Scientist: The target is the flagellar FliJ protein from Poribacteria bacterium.

Target sequence: MKRYKFPLEQVLEIRQNVETQRQGEFIQAMRVVDENADILERIEEDQQQFLERYHVQQRAGLQPNECIRYHQYFHALEVSIDRQNENIELLREEAGKKRERLEEALRDKLVVEELKKENLRDFQKKLAKTEQMFIDDTSTITYNYRSKSNSGS

Starting minibinder: MSELERLKSLLAAAPKFFSKVVEELIARNGGSKNFSDEQIDALDEIMKAIEEIFAAVMKAKRKKSKSKKKKKKKKKRR

All structures and binding effects here are predicted by computation, not measured in a laboratory.

Is the phenylalanine 54 to threonine variant predicted to bind more strongly than its parent, the starting design?

Colleague: No, more weakly. Phe54, in the binder's second helix, rests against the target's Leu115 and Glu118. With threonine, no reliable binding pose emerges. A small polar side chain probably cannot cover the surface that the ring does.

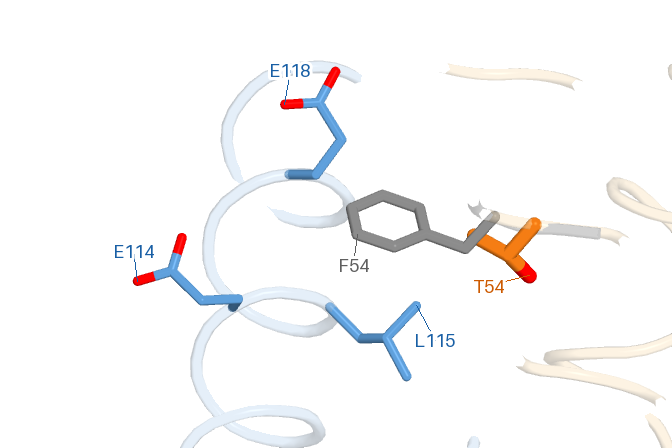
Phenylalanine 54 to threonine, overlaid on the parent's pose near Glu114, Leu115 and Glu118, with the old side chain gray, the new one orange and target residues blue. The close-ups each come from a single predicted structure, whose polar contacts are dashed; the text counts only contacts that most of the models share.

Scientist: Does aspartate 44 to glutamate strengthen or weaken the modelled complex?

Colleague: It weakens it. Asp44, also in the second helix, forms a salt bridge with the target's Arg15, close to the target's acidic Glu104 and Asp108. Glutamate keeps the charge, yet the pose becomes uncertain. Its extra length may fit poorly among these charges.

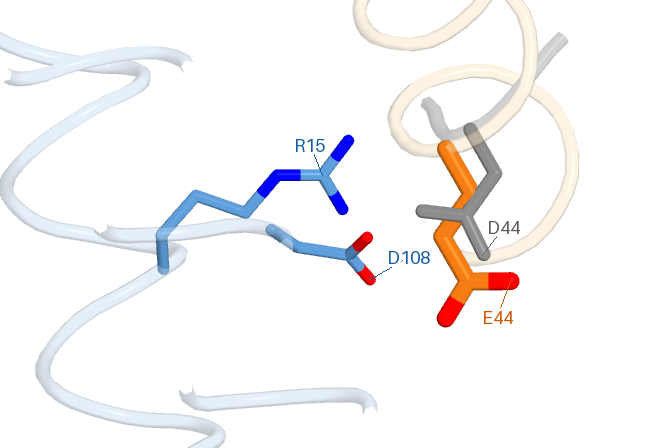
Aspartate 44 to glutamate, overlaid on the parent's pose beside target Arg15 and Asp108.

Scientist: Does aspartate 44 to arginine make the predicted association less stable?

Colleague: Yes, less stable, with no dependable pose. Arginine could in principle pair with the target's nearby acids, but it gives up the bridge to Arg15 and may repel that residue. Together with glutamate, this suggests that the site suits a short acid.

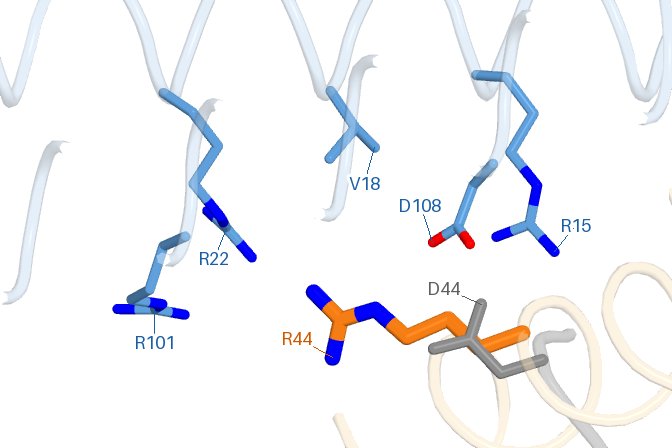
Aspartate 44 to arginine, overlaid on the parent's pose near target Arg15, Arg101 and Asp108.

Scientist: What does phenylalanine 54 to lysine do to predicted affinity?

Colleague: It reduces it. Lysine might seem a partner for the target's Glu118, but the binder finds no convincing placement. Like threonine, it removes the ring from the target's Leu115, so broad nonpolar contact is probably what matters here.

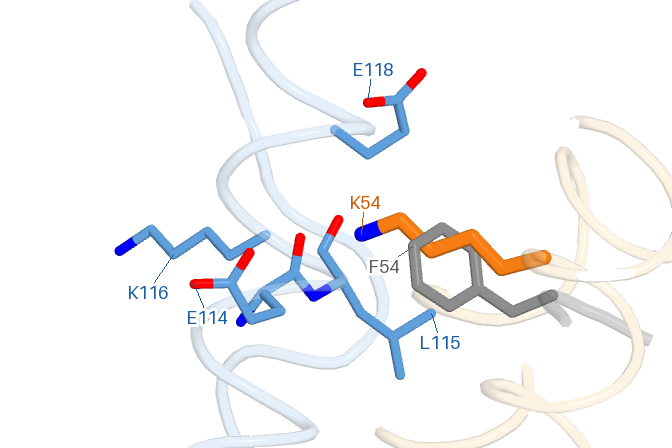
Phenylalanine 54 to lysine, overlaid on the parent's pose near target Leu115 and Glu118.

Scientist: Would the leucine 43 to glycine variant be a stronger or a weaker candidate?

Colleague: Weaker, by the predictions. From the second helix, Leu43 lies against the target's Val11, Ile14 and Arg15. Glycine has no side chain to fill that space and tends to loosen helices. Either effect could explain why this variant has no clear pose.

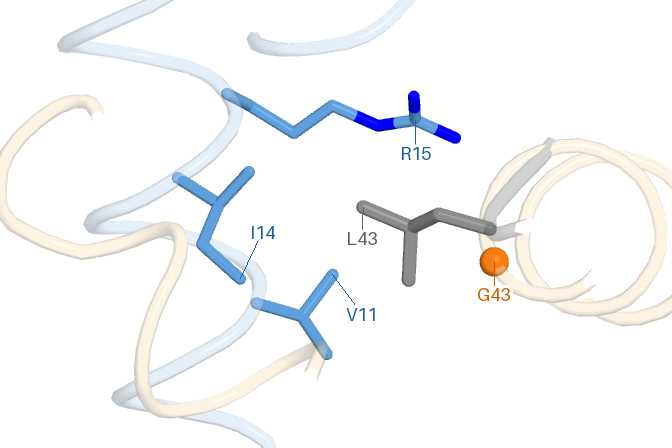
Leucine 43 to glycine, overlaid on the parent's pose facing target Val11, Ile14 and Arg15.

Scientist: Is isoleucine 50 to valine expected to give a stronger binder than the parent?

Colleague: No, a weaker one. Ile50, in the second helix, touches both Leu8 and Leu115 of the target. Valine is only one carbon smaller, yet the pose is no longer trustworthy. That carbon may be needed to span the two leucines.

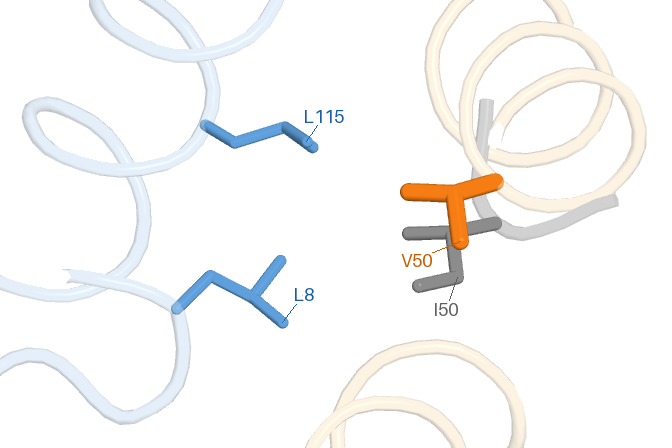
Isoleucine 50 to valine, with target Leu8 and Leu115.

Scientist: Does glutamate 51 to valine strengthen or weaken the complex?

Colleague: It strengthens it greatly in the predictions, and this variant becomes the parent. Both side chains sit on the second helix against the target's Val111, and a nonpolar one plausibly suits that neighbor better than a charge does.

The binder's loop also rearranges. Its Ser32 loses hydrogen bonds to the target's Glu13 and Asn17, while its Lys33 gains contact with the target's Gln10 and a salt bridge to Glu13. How much each change contributes is unclear.

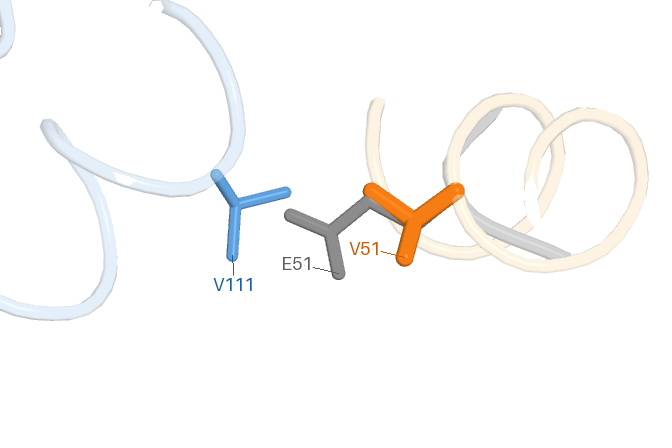
Glutamate 51 to valine, with target Val111.

Scientist: With Val51 in place, does alanine 49 to glycine make the association less stable?

Colleague: No, predicted stability is about the same. Neither residue makes lasting contact with the target, and the second helix apparently tolerates a glycine here. The parent stays as it is.

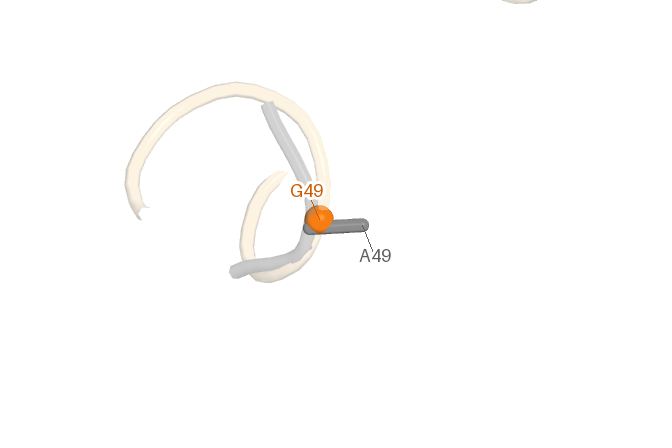
Alanine 49 to glycine, with no target residue close enough to be drawn.

Scientist: What does lysine 48 to aspartate do to affinity?

Colleague: It reduces the predicted affinity. Lys48, in the second helix, has no steady partner on the target. Aspartate gains a salt bridge with the target's Arg15 but also sits near its Asp108, a like charge.

The pose shifts too. Among other changes, the binder's Phe18 gains the target's Val11, while its Pro15 loses the target's Leu8. The repulsion and rearrangement may outweigh the new bridge.

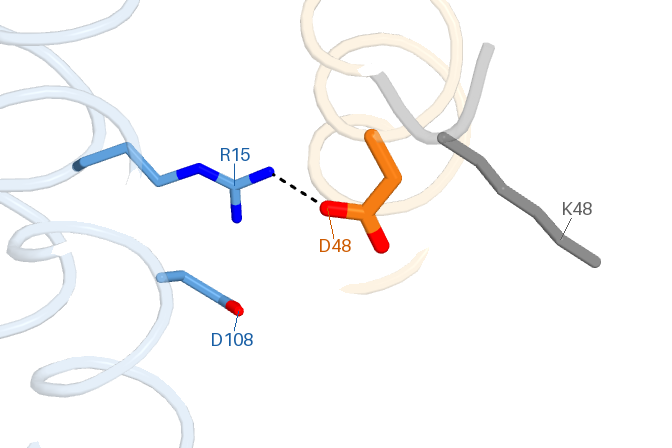
Lysine 48 to aspartate, with target Arg15 and Asp108.

Scientist: Would asparagine 34 to glutamine make a stronger or a weaker candidate?

Colleague: Neither; the predictions put it about level with the parent. In the binder's loop, Asn34 hydrogen-bonds to the target's Asn17, whereas glutamine simply leans against it. That bond seems dispensable, or the new contact makes up for it.

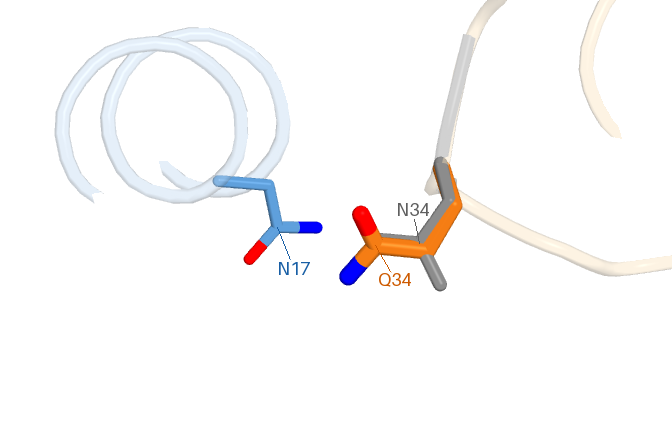
Asparagine 34 to glutamine, with target Asn17.

Scientist: Is the glutamate 23 to valine variant a stronger binder than the parent?

Colleague: No, it is predicted to be far weaker, with no reliable pose. Glu23, in the first helix, only grazes the target's Gln10, so the contacts don't explain such a large loss. Valine's lower helix propensity might play a part.

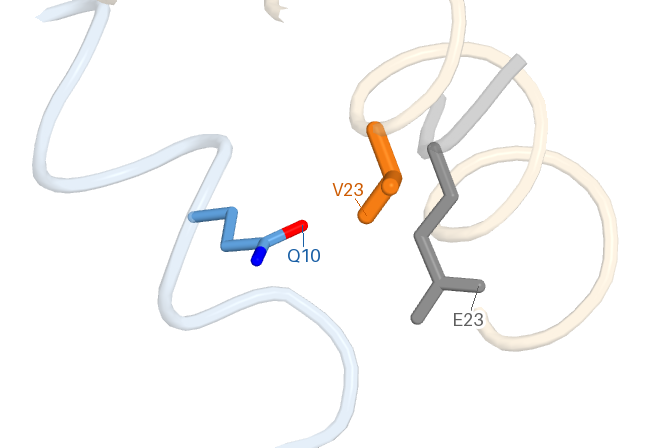
Glutamate 23 to valine, with target Gln10.

Scientist: Does phenylalanine 18 to methionine strengthen or weaken the modelled complex?

Colleague: It does neither. Phe18, in the first helix, just brushes the target's Leu8, and flexible methionine settles against it more fully. Either nonpolar side chain appears adequate in this pose, and the parent keeps phenylalanine.

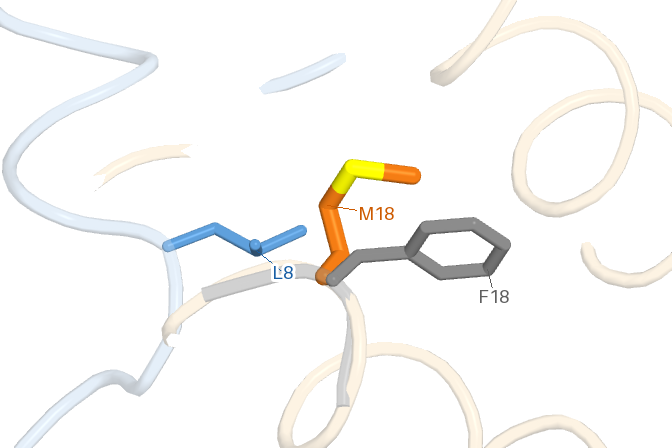
Phenylalanine 18 to methionine, with target Leu8.

Scientist: Does phenylalanine 35 to tyrosine make the predicted association less stable?

Colleague: Yes, much less stable. Phe35 reaches from the binder's loop to the target's Ile14. With tyrosine the binder adopts a different pose, in which this residue instead makes a backbone hydrogen bond to the target's Gln21. The added hydroxyl may be hard to accommodate in the ring's nonpolar setting.

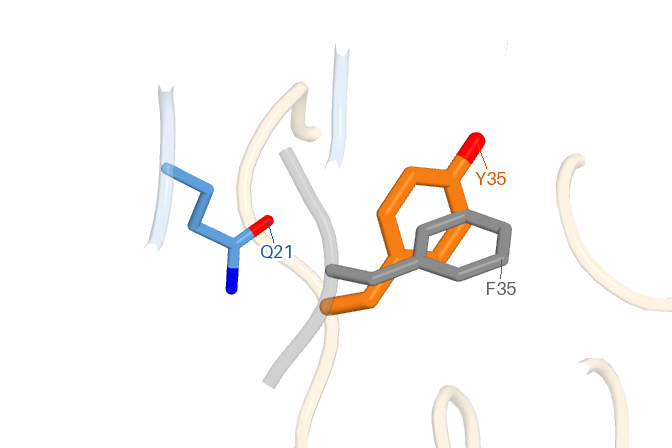
Phenylalanine 35 to tyrosine, with target Gln21 and the old binder overlaid on the new pose.

Scientist: What does proline 15 to valine do to predicted affinity?

Colleague: It leaves it about the same. From the first helix, either residue contacts the target's Pro7 and Leu8. Elsewhere, the binder's Lys8 gains a salt bridge to the target's Asp122 and its Phe18 gains packing, while its Ile26 and Leu43 lose some. These changes may cancel out, and the parent keeps proline.

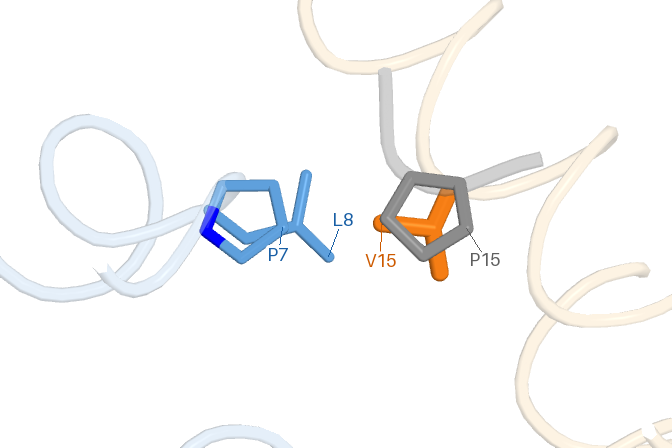
Proline 15 to valine, with target Pro7 and Leu8.

Scientist: Would the leucine 11 to tyrosine variant be a stronger or a weaker candidate?

Colleague: Weaker, the modelling suggests. Leu11, in the first helix, lightly touches the target's Leu115. Tyrosine also reaches the target's Glu118, Asn119 and Asp122, but only skims them all, and the binder's Ile50 loses contact with Leu115. The bulky ring may disturb good packing without supplying its own.

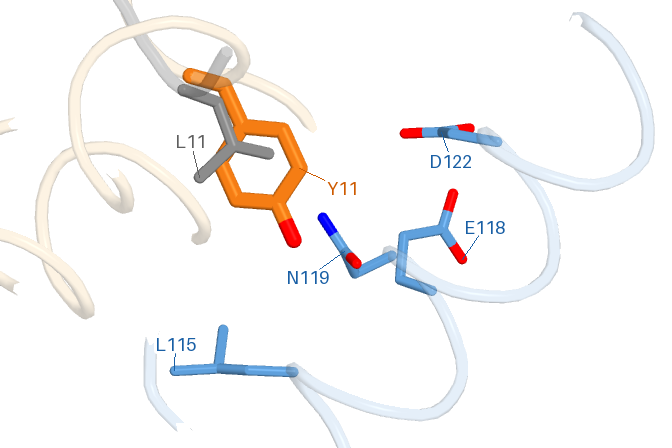
Leucine 11 to tyrosine, with target Leu115, Glu118, Asn119 and Asp122.

Scientist: Is isoleucine 40 to aspartate predicted to bind more strongly than the parent?

Colleague: No, far more weakly. Ile40, in the second helix, sits on the target's Val18, and with aspartate no credible pose appears. Although the target has arginines nearby, putting a charge against this nonpolar spot is probably costly.

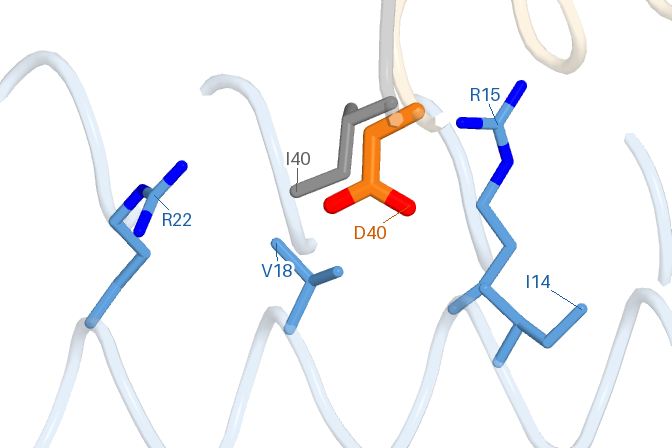
Isoleucine 40 to aspartate, overlaid on the parent's pose near target Ile14, Arg15, Val18 and Arg22.

Scientist: Does lysine 33 to glutamate strengthen or weaken the complex?

Colleague: It weakens the modelled complex severely. In the binder's loop, Lys33 lies along the target's Gln10, Glu13 and Ile14, with a salt bridge to Glu13 and a backbone hydrogen bond to Asn17. Glutamate leaves the pose unresolved, plausibly because it brings a negative charge up to Glu13.

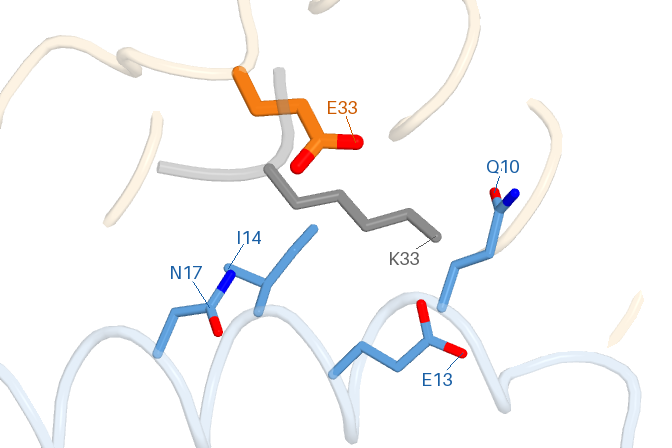
Lysine 33 to glutamate, overlaid on the parent's pose near target Gln10, Glu13, Ile14 and Asn17.

Scientist: Does lysine 33 to methionine make the association less stable?

Colleague: No, it is predicted to become more stable, and this variant is the new parent. Methionine keeps the backbone bond to the target's Asn17 and rests against that residue, giving up lysine's other contacts. The salt bridge therefore looks unnecessary, and glutamate's problem was more likely its own charge.

The pose also shifts. The binder's Phe18 now meets the target's Gln10, Val11 and Ile14, while its Pro15 leaves Pro7 and Leu8 and its Val22 leaves Val11. This repacking may account for some of the gain.

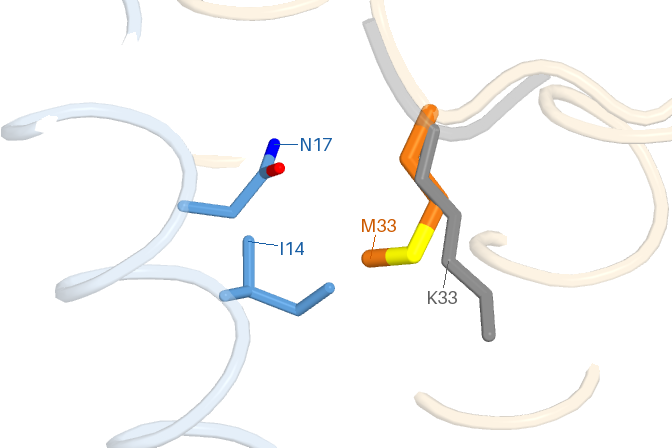
Lysine 33 to methionine, with target Ile14 and Asn17 and the old binder overlaid on the new pose.

Scientist: On that parent, what does asparagine 34 to isoleucine do to predicted affinity?

Colleague: It leaves it essentially unchanged. Asn34 now hydrogen-bonds to the target's Gln21, which isoleucine hardly touches. As with glutamine, losing this loop residue's hydrogen bond seems to cost little. The parent keeps asparagine.

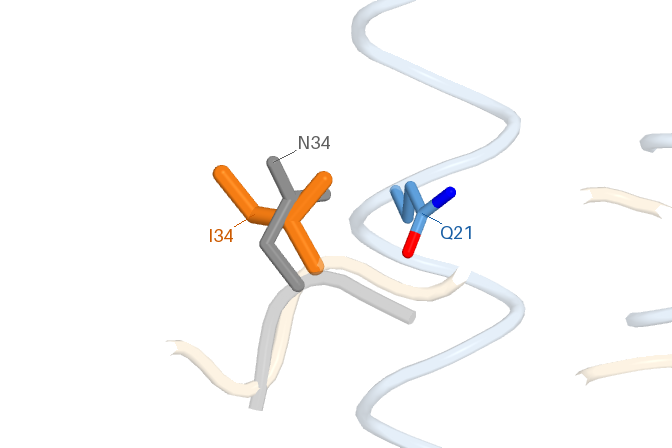
Asparagine 34 to isoleucine, with target Gln21.

Scientist: Which design is best overall?

Colleague: The one with glutamate 51 to valine and lysine 33 to methionine. It is predicted to bind far better than the starting design, with a confidently modelled interface.

Its sequence is: MSELERLKSLLAAAPKFFSKVVEELIARNGGSMNFSDEQIDALDEIMKAIVEIFAAVMKAKRKKSKSKKKKKKKKKRR

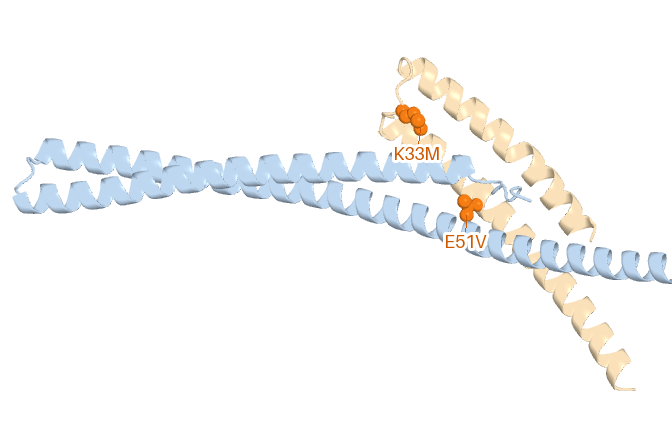
The final complex, with the target pale blue, the binder pale orange and the substituted side chains, Met33 and Val51, as orange spheres.

Scientist: What does this target want from a binder?

Colleague: The predictions favor a nonpolar face along the second helix. In the final model, the binder's Ile40 covers the target's Val18, Met47 meets Val11, Ile14 and Arg15, and Ile50 meets Leu8 and Val11. Its Val51 now lies on the target's Leu115, and its Phe54 spans Phe6, Pro7, Leu8, Leu115 and Asn119. Phe18 adds packing from the first helix. Shrinking the binder's residues 43 or 50, or making 40 or 54 polar, is disfavored.

Charges appear to need exact placement. The predictions prefer aspartate at binder position 44, facing the target's Arg15. The binder's Asp37 and Asp41 also pair with the target's Arg101, and its Arg62 with Glu118 and Asp122, though no variant tests them.

In the binder's loop, the predictions favor methionine at 33 and phenylalanine at 35. Positions 15, 18, 34 and 49 tolerate the substitutions tried. The changes to avoid include an acid at 33 or 48, tyrosine at 11 or 35, and valine at 23.